Side-chain preferences of a minibinder against an anti-sigma factor antagonist from Longispora

The target, an anti-sigma factor antagonist from Longispora, had the sequence: MAQWGIDETGLTIGFDDRDGCRVLTLTGVMDLAMLGAQERELIGLASGAPGRATVIDLSGVQFCDSTGLGVLVRAAKSLWELGGSLCLAAAQPWVQKIIVTSGMHLAIPLHPTPESARAAAIAAVARLDADETPTG

The starting design, a 68-residue minibinder, had the sequence: MIDVEKLEGTILTEEEKEYLRNNFKIIKIDNSMLMYKEEDDYLIYVTVLEDDEEDKLYVASVDIIPKR

This is the structural model for those sequences.
């Protein structure tokens, strides 16, 4: 079993594509163990969203520390560089508290549900495309 | 004057610790610290890990992100 060291993070990442938005579902713990391969996996999946609209569903995240928050920041930056959008959804109360207390919601929108996050992410891409269509 | 972006990957000196304490807000989560500062148009995040010696603070990342 060669994956033991890589899978020590305690976090799994799944995704589902619907209506031009990719919803990444994170389950477990977001901490130092994400740095490296799992952060690259998260960003790679987020960058593959068909409509460049991405939601990270945090409903399954039981714990997130400062390194986990940093991963979210870097994922957002990577998506914005590609003309995409990122919204967060369904954070459990403790995780929501640290996102709001640190001001991260001022940069990466946080929504109570994946459905509202998806709508916001899609709208954000539409606004970016409207700003990026000079004819002339 | 401290260039915060150059702190990434370093162990903080006492001068750098004092600068961060005086200019950033701090949330401690287990053995990590999120030091953060809100500017007019962006947010600065400094992720700090405390090693077992307690006098050494390692900067795991520095992230600057625009407000939306």
């Amino acid at each position: 079993m060669a994956q033991w060291g890589i899978d020590e993070t305690g976090l799994t990442i799944g995704f589902d594509d619907r209506d031009g938005c990719r919803v990444l579902t994170l389950t477990g713990v977001m901490d130092l163990a994400m740095l490296g391969a799992q952060e690259r996996e998260l960003i790679g999946l987020a960058s593959g969203a068909p409509g460049r609209a991405t939601v990270i569903d945090l409903s399954g995240v039981q714990f997130c520390d400062s390194t986990g928050l940093g991963v979210l920041v870097r994922a957002a930056k990577s998506l914005w560089e590609l003309g995409g959008s990122l919204c967060l959804a369904a954070a459990q109360p403790w995780v929501q508290k640290i996102i709001v207390t640190s001001g991260m919601h001022l940069a990466i929108p946080l929504h109570p549900t994946p459905e509202s996050a998806r709508a916001a992410a899609i709208a954000a891409v539409a606004r970016l495309d409207a700003d990026e269509t000079p004819t002339g | 004057m401290i260039d915060v972006e150059k702190l990434e990957g370093t162990i903080l000196t006492e001068e750098e610790k004092e600068y961060l304490r005086n200019n950033f807000k701090i949330i401690k989560i287990d053995n990590s610290m999120l030091m953060y500062k809100e500017e007019d148009d962006y947010l600065i995040y400094v992720t700090v890990l405390e090693d077992d010696e307690e006098d050494k603070l390692y900067v795991a990342s520095v992230d600057i992100i625009p407000k939306r």

The site was largely helical. One stretch of the target ran from the loop residues Phe63 and Asp65 into a helix bearing Ser66, Thr67, Val73, Arg74, Lys77 and Trp80, and another ran from Ile98 to Ala107. The binder met this surface with four strands and a terminal loop. Each step mutated the running best, initially the starting design. All effects described here were computed from the interfaces of predicted structures, and neither structures nor outcomes were measured.

The first step, Leu43→Val in the binder's third strand, came out far behind in the prediction. Leucine had only grazed target Ser102, Gly103, Leu106 and Ala107, but valine made no lasting contact, and binder Ile65 lost its packing against target Trp80. The longer side chain may have mattered more than its light contacts suggested.

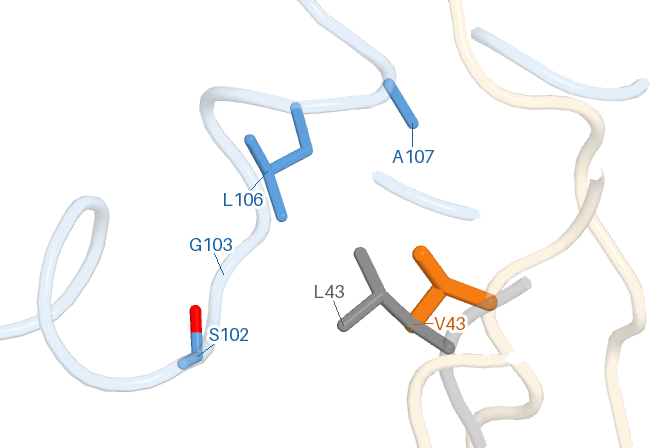
Leu43→Val near target Ser102, Gly103, Leu106 and Ala107, with the old side chain gray, the new one orange and target residues blue. Throughout, dashed lines are the polar contacts of just the one model drawn; the text follows the consensus of the predictions, so the two can differ.

Leu34→Asp, in the second strand, made the modelled interaction much weaker. Leucine had rested against target Ser66, whereas the aspartate variant could not be placed reliably on the target. Burying a charge in place of a hydrocarbon side chain was a plausible cause.

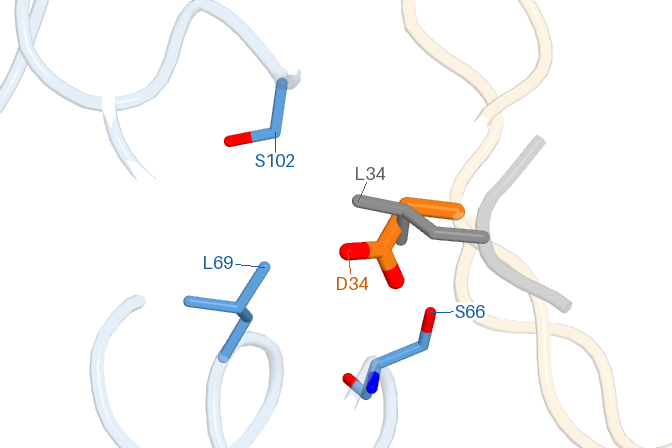
Leu34→Asp near target Ser66, Leu69 and Ser102.

Leu43→Asn together with Ser61→Glu, in the fourth strand, fell far behind in the prediction. Binder Ser61 had formed a hydrogen bond with target Arg74. The variant had no dependable binding arrangement, so its contacts could not be read, and neither mutation could be blamed alone.

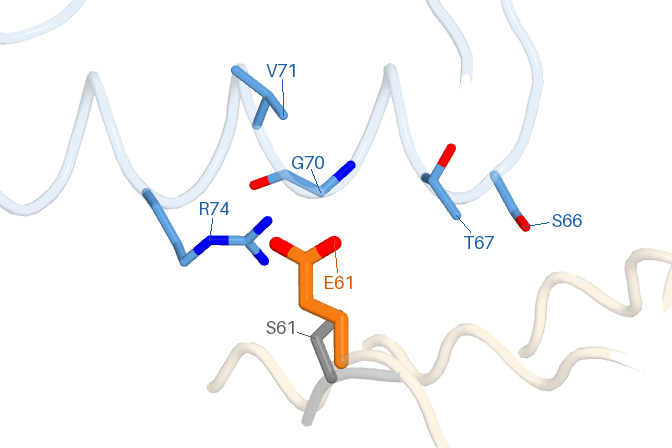
Ser61→Glu, overlaid on the earlier design's pose, near target Thr67, Gly70 and Arg74.

Pairing Tyr36→Gln, in the second strand, with Ser61→Glu greatly weakened the modelled interaction. Glutamine kept the tyrosine's contact with target Ser102 but lost its hydrogen bond to the backbone of target Thr101. Glutamate lay against target Arg74 without forming the salt bridge that their opposite charges might suggest, and the serine's hydrogen bond was gone. Either change could have been responsible.

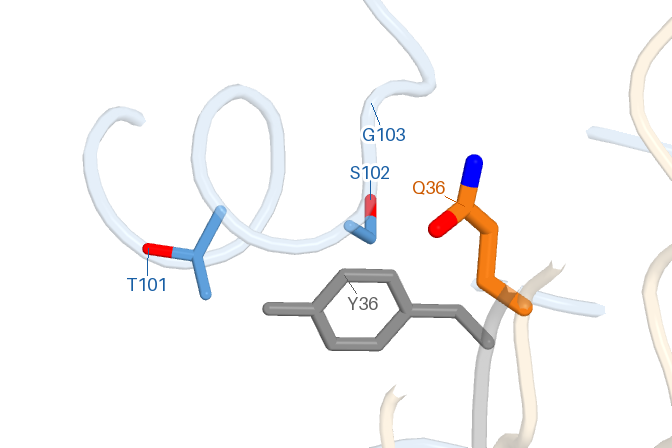
Tyr36→Gln beside target Thr101, Ser102 and Gly103.

Thr47→Val, in the third strand, came out far ahead in the prediction and became the running best. Both side chains sat against target Ser66 and Thr67, while binder Leu34 exchanged its packing against target Ser66 for a backbone hydrogen bond. That bond had also appeared in losing variants, so it was unlikely to explain the gain alone. Valine has nearly the shape of threonine, with a methyl in place of the hydroxyl, and probably filled the same space without the cost of stripping water from a polar group.

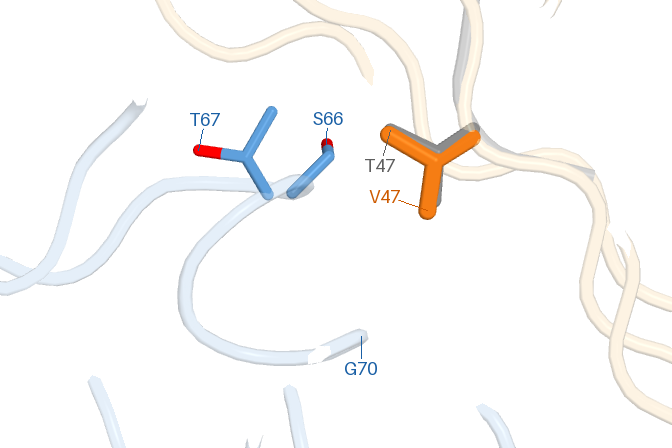
Thr47→Val beside target Ser66, Thr67 and Gly70.

With Ser32→Thr and Met33→Gln, neighbours in the second strand, the modelled interaction got stronger, and both joined Val47 in the running best. Threonine retained the serine's hydrogen bonds to the backbone and side chain of target Ser66 and, with its extra methyl, added packing against target Asp65 and Ser66. Binder Gln33 made a backbone hydrogen bond to target Ser66, which methionine had only brushed in the preceding design. Binder Leu49 lost contact with target Thr67. The gain could not be divided between the mutations.

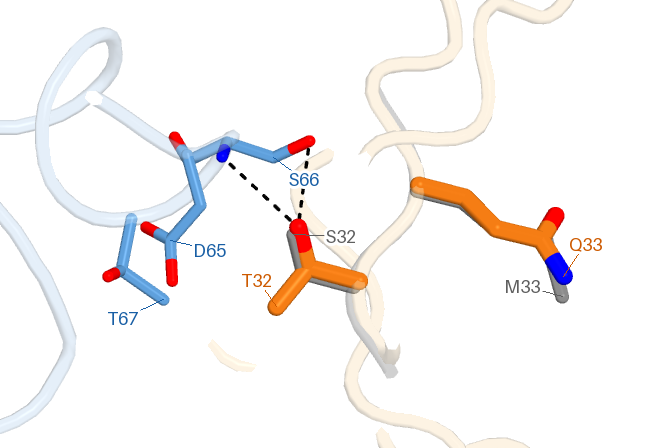
Ser32→Thr and Met33→Gln with target Asp65, Ser66 and Thr67.

Asn31→Arg, in a loop, combined with Val47→Arg left the design far behind in the prediction. Binder position 31 had no persistent target contact in either form. Binder Arg47 gained a salt bridge to target Glu39 and a hydrogen bond to the backbone of target Thr67, but brought its positive charge close to target Arg74. Binder Ile29 and Thr32 also lost contacts, suggesting that bulk and repulsion outweighed the new bonds.

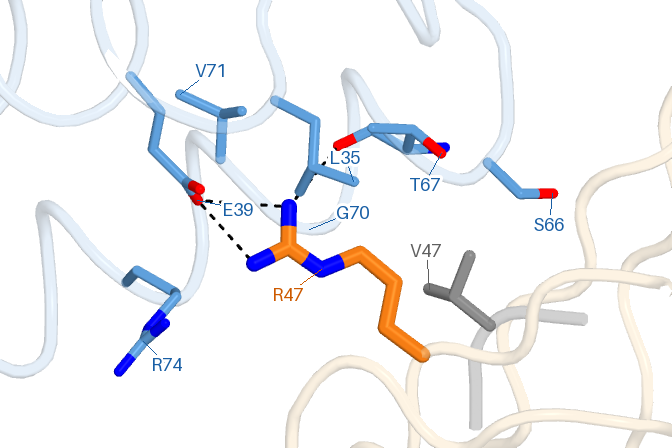
Val47→Arg among target Glu39, Ser66, Thr67, Gly70 and Arg74.

Tyr36→His left the modelled interaction essentially unchanged and was not retained. Histidine stayed against target Ser102, which binder Ile27 now also reached, but gave up the packing and hydrogen bond with target Thr101. That bond therefore seemed dispensable, at least while a ring occupied the position.

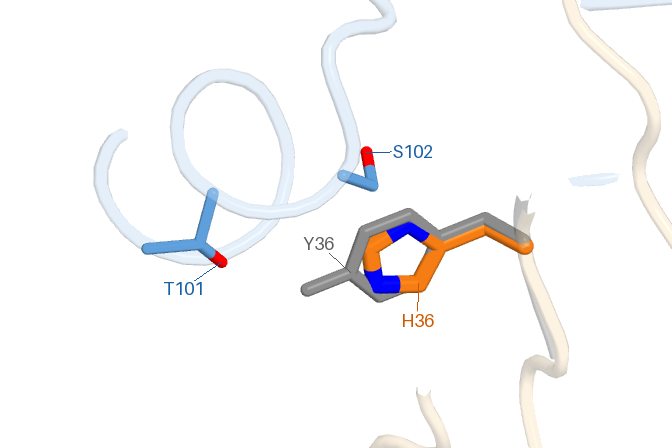
Tyr36→His beside target Thr101 and Ser102.

The modelled interaction got weaker with Ile27→Thr and Ile64→Leu, in the first and fourth strands. Binder Ile27 had leaned on target Thr101, whereas the smaller, more polar threonine only skimmed that area. Binder position 64 remained in marginal contact with target Lys77. Lost packing at position 27 was the likelier cause, although it was not isolated.

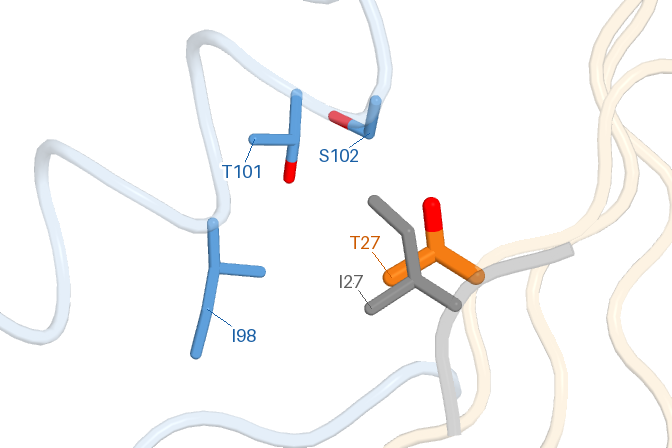
Ile27→Thr near target Ile98, Thr101 and Ser102.

Ile29→Ala, in the first strand, with the reversion Thr32→Ser came out far behind in the prediction. Isoleucine had spanned target Phe63, Asp65 and Ile98, of which alanine reached only Asp65. Binder residues 32 and 33 also lost their hydrogen bonds to target Ser66. Because serine had bonded there in the starting design, removing the isoleucine may have loosened this whole edge.

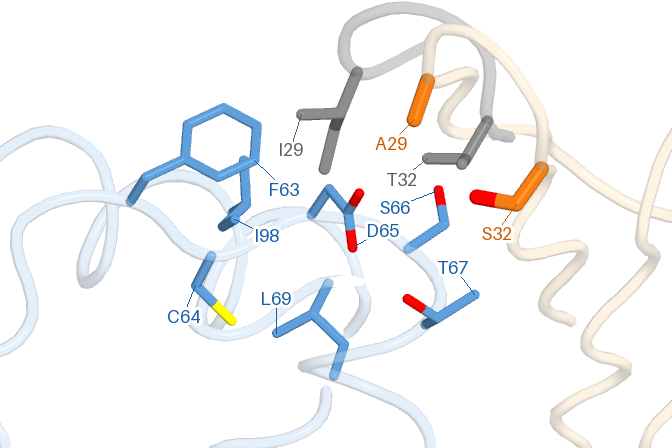
Ile29→Ala and Thr32→Ser with target Phe63, Asp65, Ser66 and Ile98.

Tyr36→His with Arg68→Lys, at the binder's terminus, drew level in the prediction, and the running best stood. Histidine again touched target Ser102. Lysine reproduced the arginine's packing against target Trp80 and Ala107 and its main-chain hydrogen bond with target Leu106, none of which appeared to require a guanidinium group.

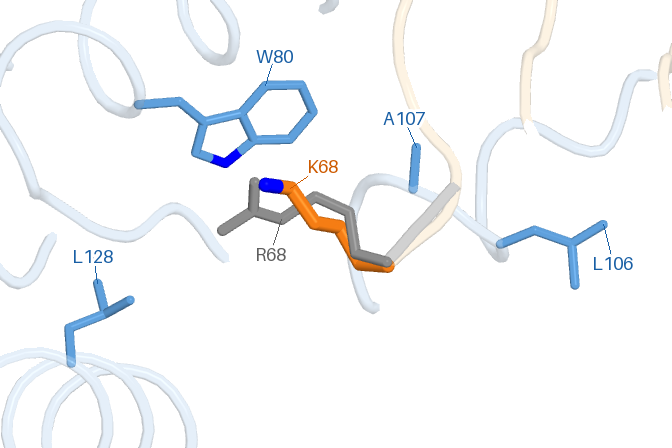
Arg68→Lys near target Trp80, Leu106 and Ala107.

Ile27→Leu made no appreciable difference to the modelled interaction and was not carried forward. Leucine kept the contact with target Thr101 and added target Ile98, while binder Leu43 slipped from target Gly103. Either hydrophobic isomer seemed adequate here.

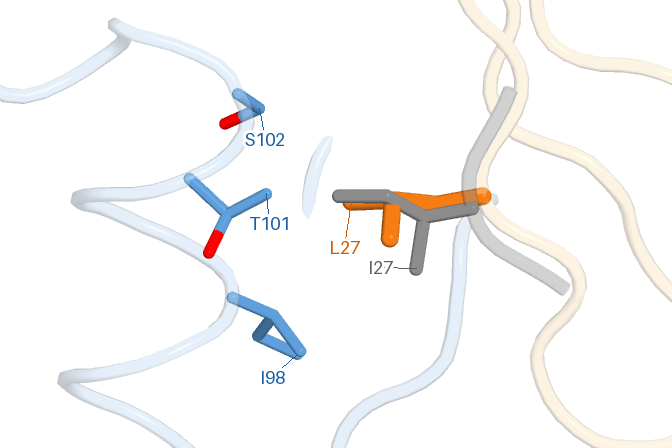
Ile27→Leu near target Ile98, Thr101 and Ser102.

Ser61→Ile came out behind in the prediction. The hydrogen bond to target Arg74 gave way to packing against target Gly70 and Arg74. Binder Asp63 lost its salt bridge to that arginine, although binder Glu8 gained one. A small hydroxyl side chain may best preserve this polar network, a reading consistent with both glutamate variants.

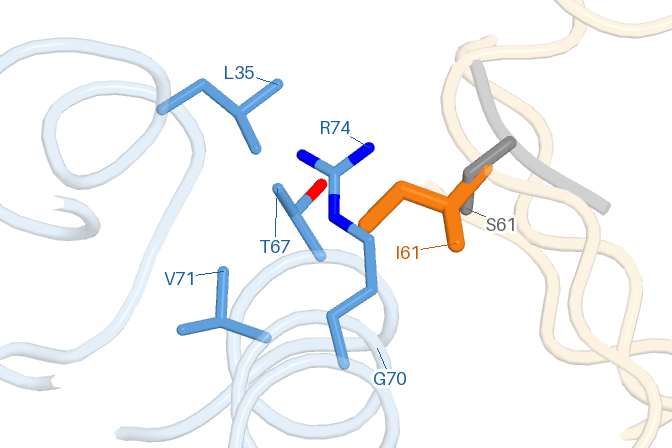
Ser61→Ile among target Thr67, Gly70, Val71 and Arg74.

After Tyr36→Leu, the modelled interaction was weaker. Leucine held on to target Ser102 but lost the packing and hydrogen bond with target Thr101. Histidine had lost the same contacts without penalty, so these did not explain the difference. A flat ring may fit this surface better than leucine or glutamine.

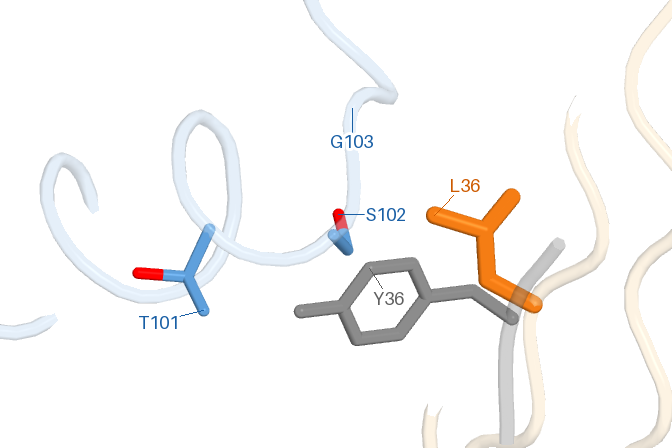
Tyr36→Leu beside target Thr101, Ser102 and Gly103.

Leu34→Tyr with Tyr45→Arg, in the third strand, finished far behind in the prediction, and no trustworthy placement on the target emerged. Binder Tyr45 had lain across target Val73, Ser102 and Met104 while hydrogen bonding to the backbone of the latter two. Arginine probably suited that partly nonpolar patch poorly, but added bulk at binder position 34 could also have disrupted its backbone bond to target Ser66.

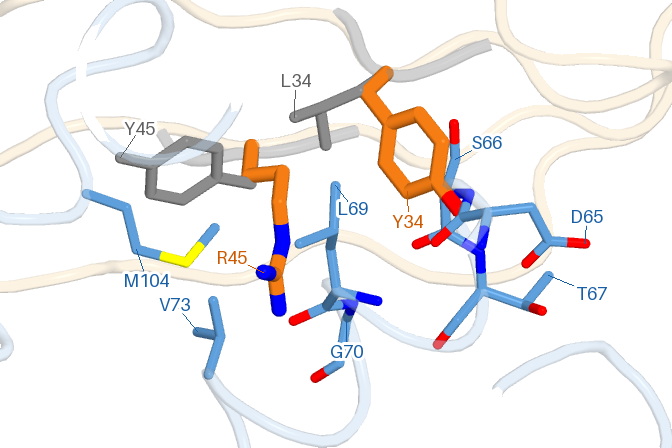
Tyr45→Arg and Leu34→Tyr, overlaid on the earlier design's pose, with target Ser66, Leu69, Val73 and Met104.

Asp30→Phe, in a loop, came out about even in the prediction and was not adopted. Aspartate had scarcely reached target Phe63, whereas phenylalanine settled against both that ring and target Trp94. Binder Ile29 meanwhile lost its own contact with target Phe63, so the new packing may merely have replaced the old.

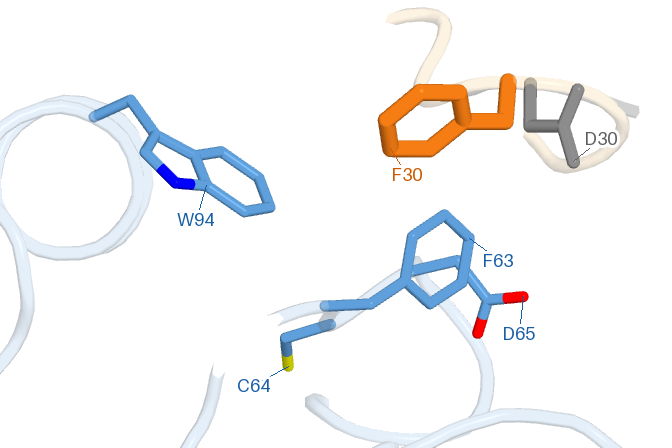
Asp30→Phe near target Phe63, Asp65 and Trp94.

Leu43→Gln made the modelled interaction much weaker. Leucine's packing against target Gly103 became a hydrogen bond to that residue's backbone, and binder Lys67 lost contact with target Leu106. Taken with the valine and asparagine variants, this suggested that the position needed both leucine's reach and its nonpolar character.

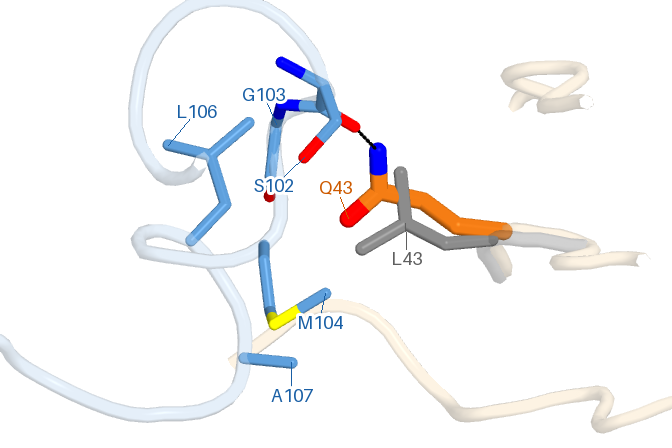
Leu43→Gln near target Gly103, Met104, Leu106 and Ala107.

The best design overall carried Ser32→Thr, Met33→Gln and Thr47→Val. It came out far ahead of the start in the prediction, with a confidently modelled interface, and had the sequence: MIDVEKLEGTILTEEEKEYLRNNFKIIKIDNTQLMYKEEDDYLIYVVVLEDDEEDKLYVASVDIIPKR

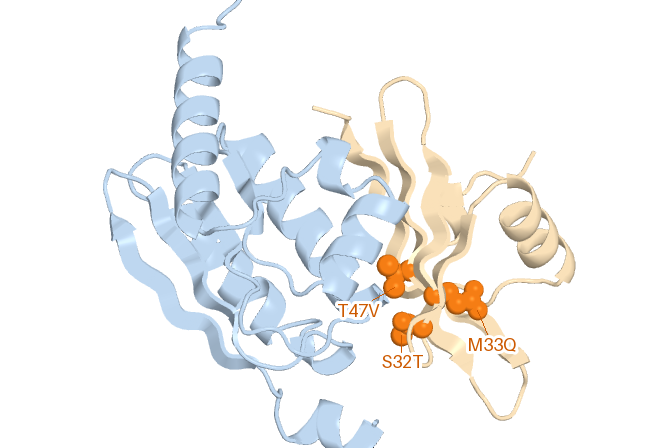
The whole final complex, with the target pale blue, the binder pale orange and the side chains that differ from the start as orange spheres.

Around target Ser66 and Thr67, the predictions favored a compact, nonpolar valine at binder position 47, along with the binder pair Thr32 and Gln33 and a retained Leu34, all three hydrogen bonded to target Ser66. Toward target Phe63 and the stretch from Ile98 to Met104, they favored a binder with isoleucine or leucine at 27, isoleucine at 29, tyrosine or histidine at 36, leucine at 43 and tyrosine at 45, although the evidence for 29 and 45 came only from paired mutations. Target Arg74 and Lys77 were met by a small hydroxyl at binder position 61 and an unvaried aspartate at 63, while binder Ile65, Pro66 and either arginine or lysine at 68 covered target Trp80. In the binder, the predictions argued against aspartate at 34, leucine at 36, shorter or polar residues at 43, bulk at 61 and, less directly, arginine at 47. A new hydrogen bond or salt bridge did not by itself improve predicted binding when it came at the expense of a close nonpolar fit.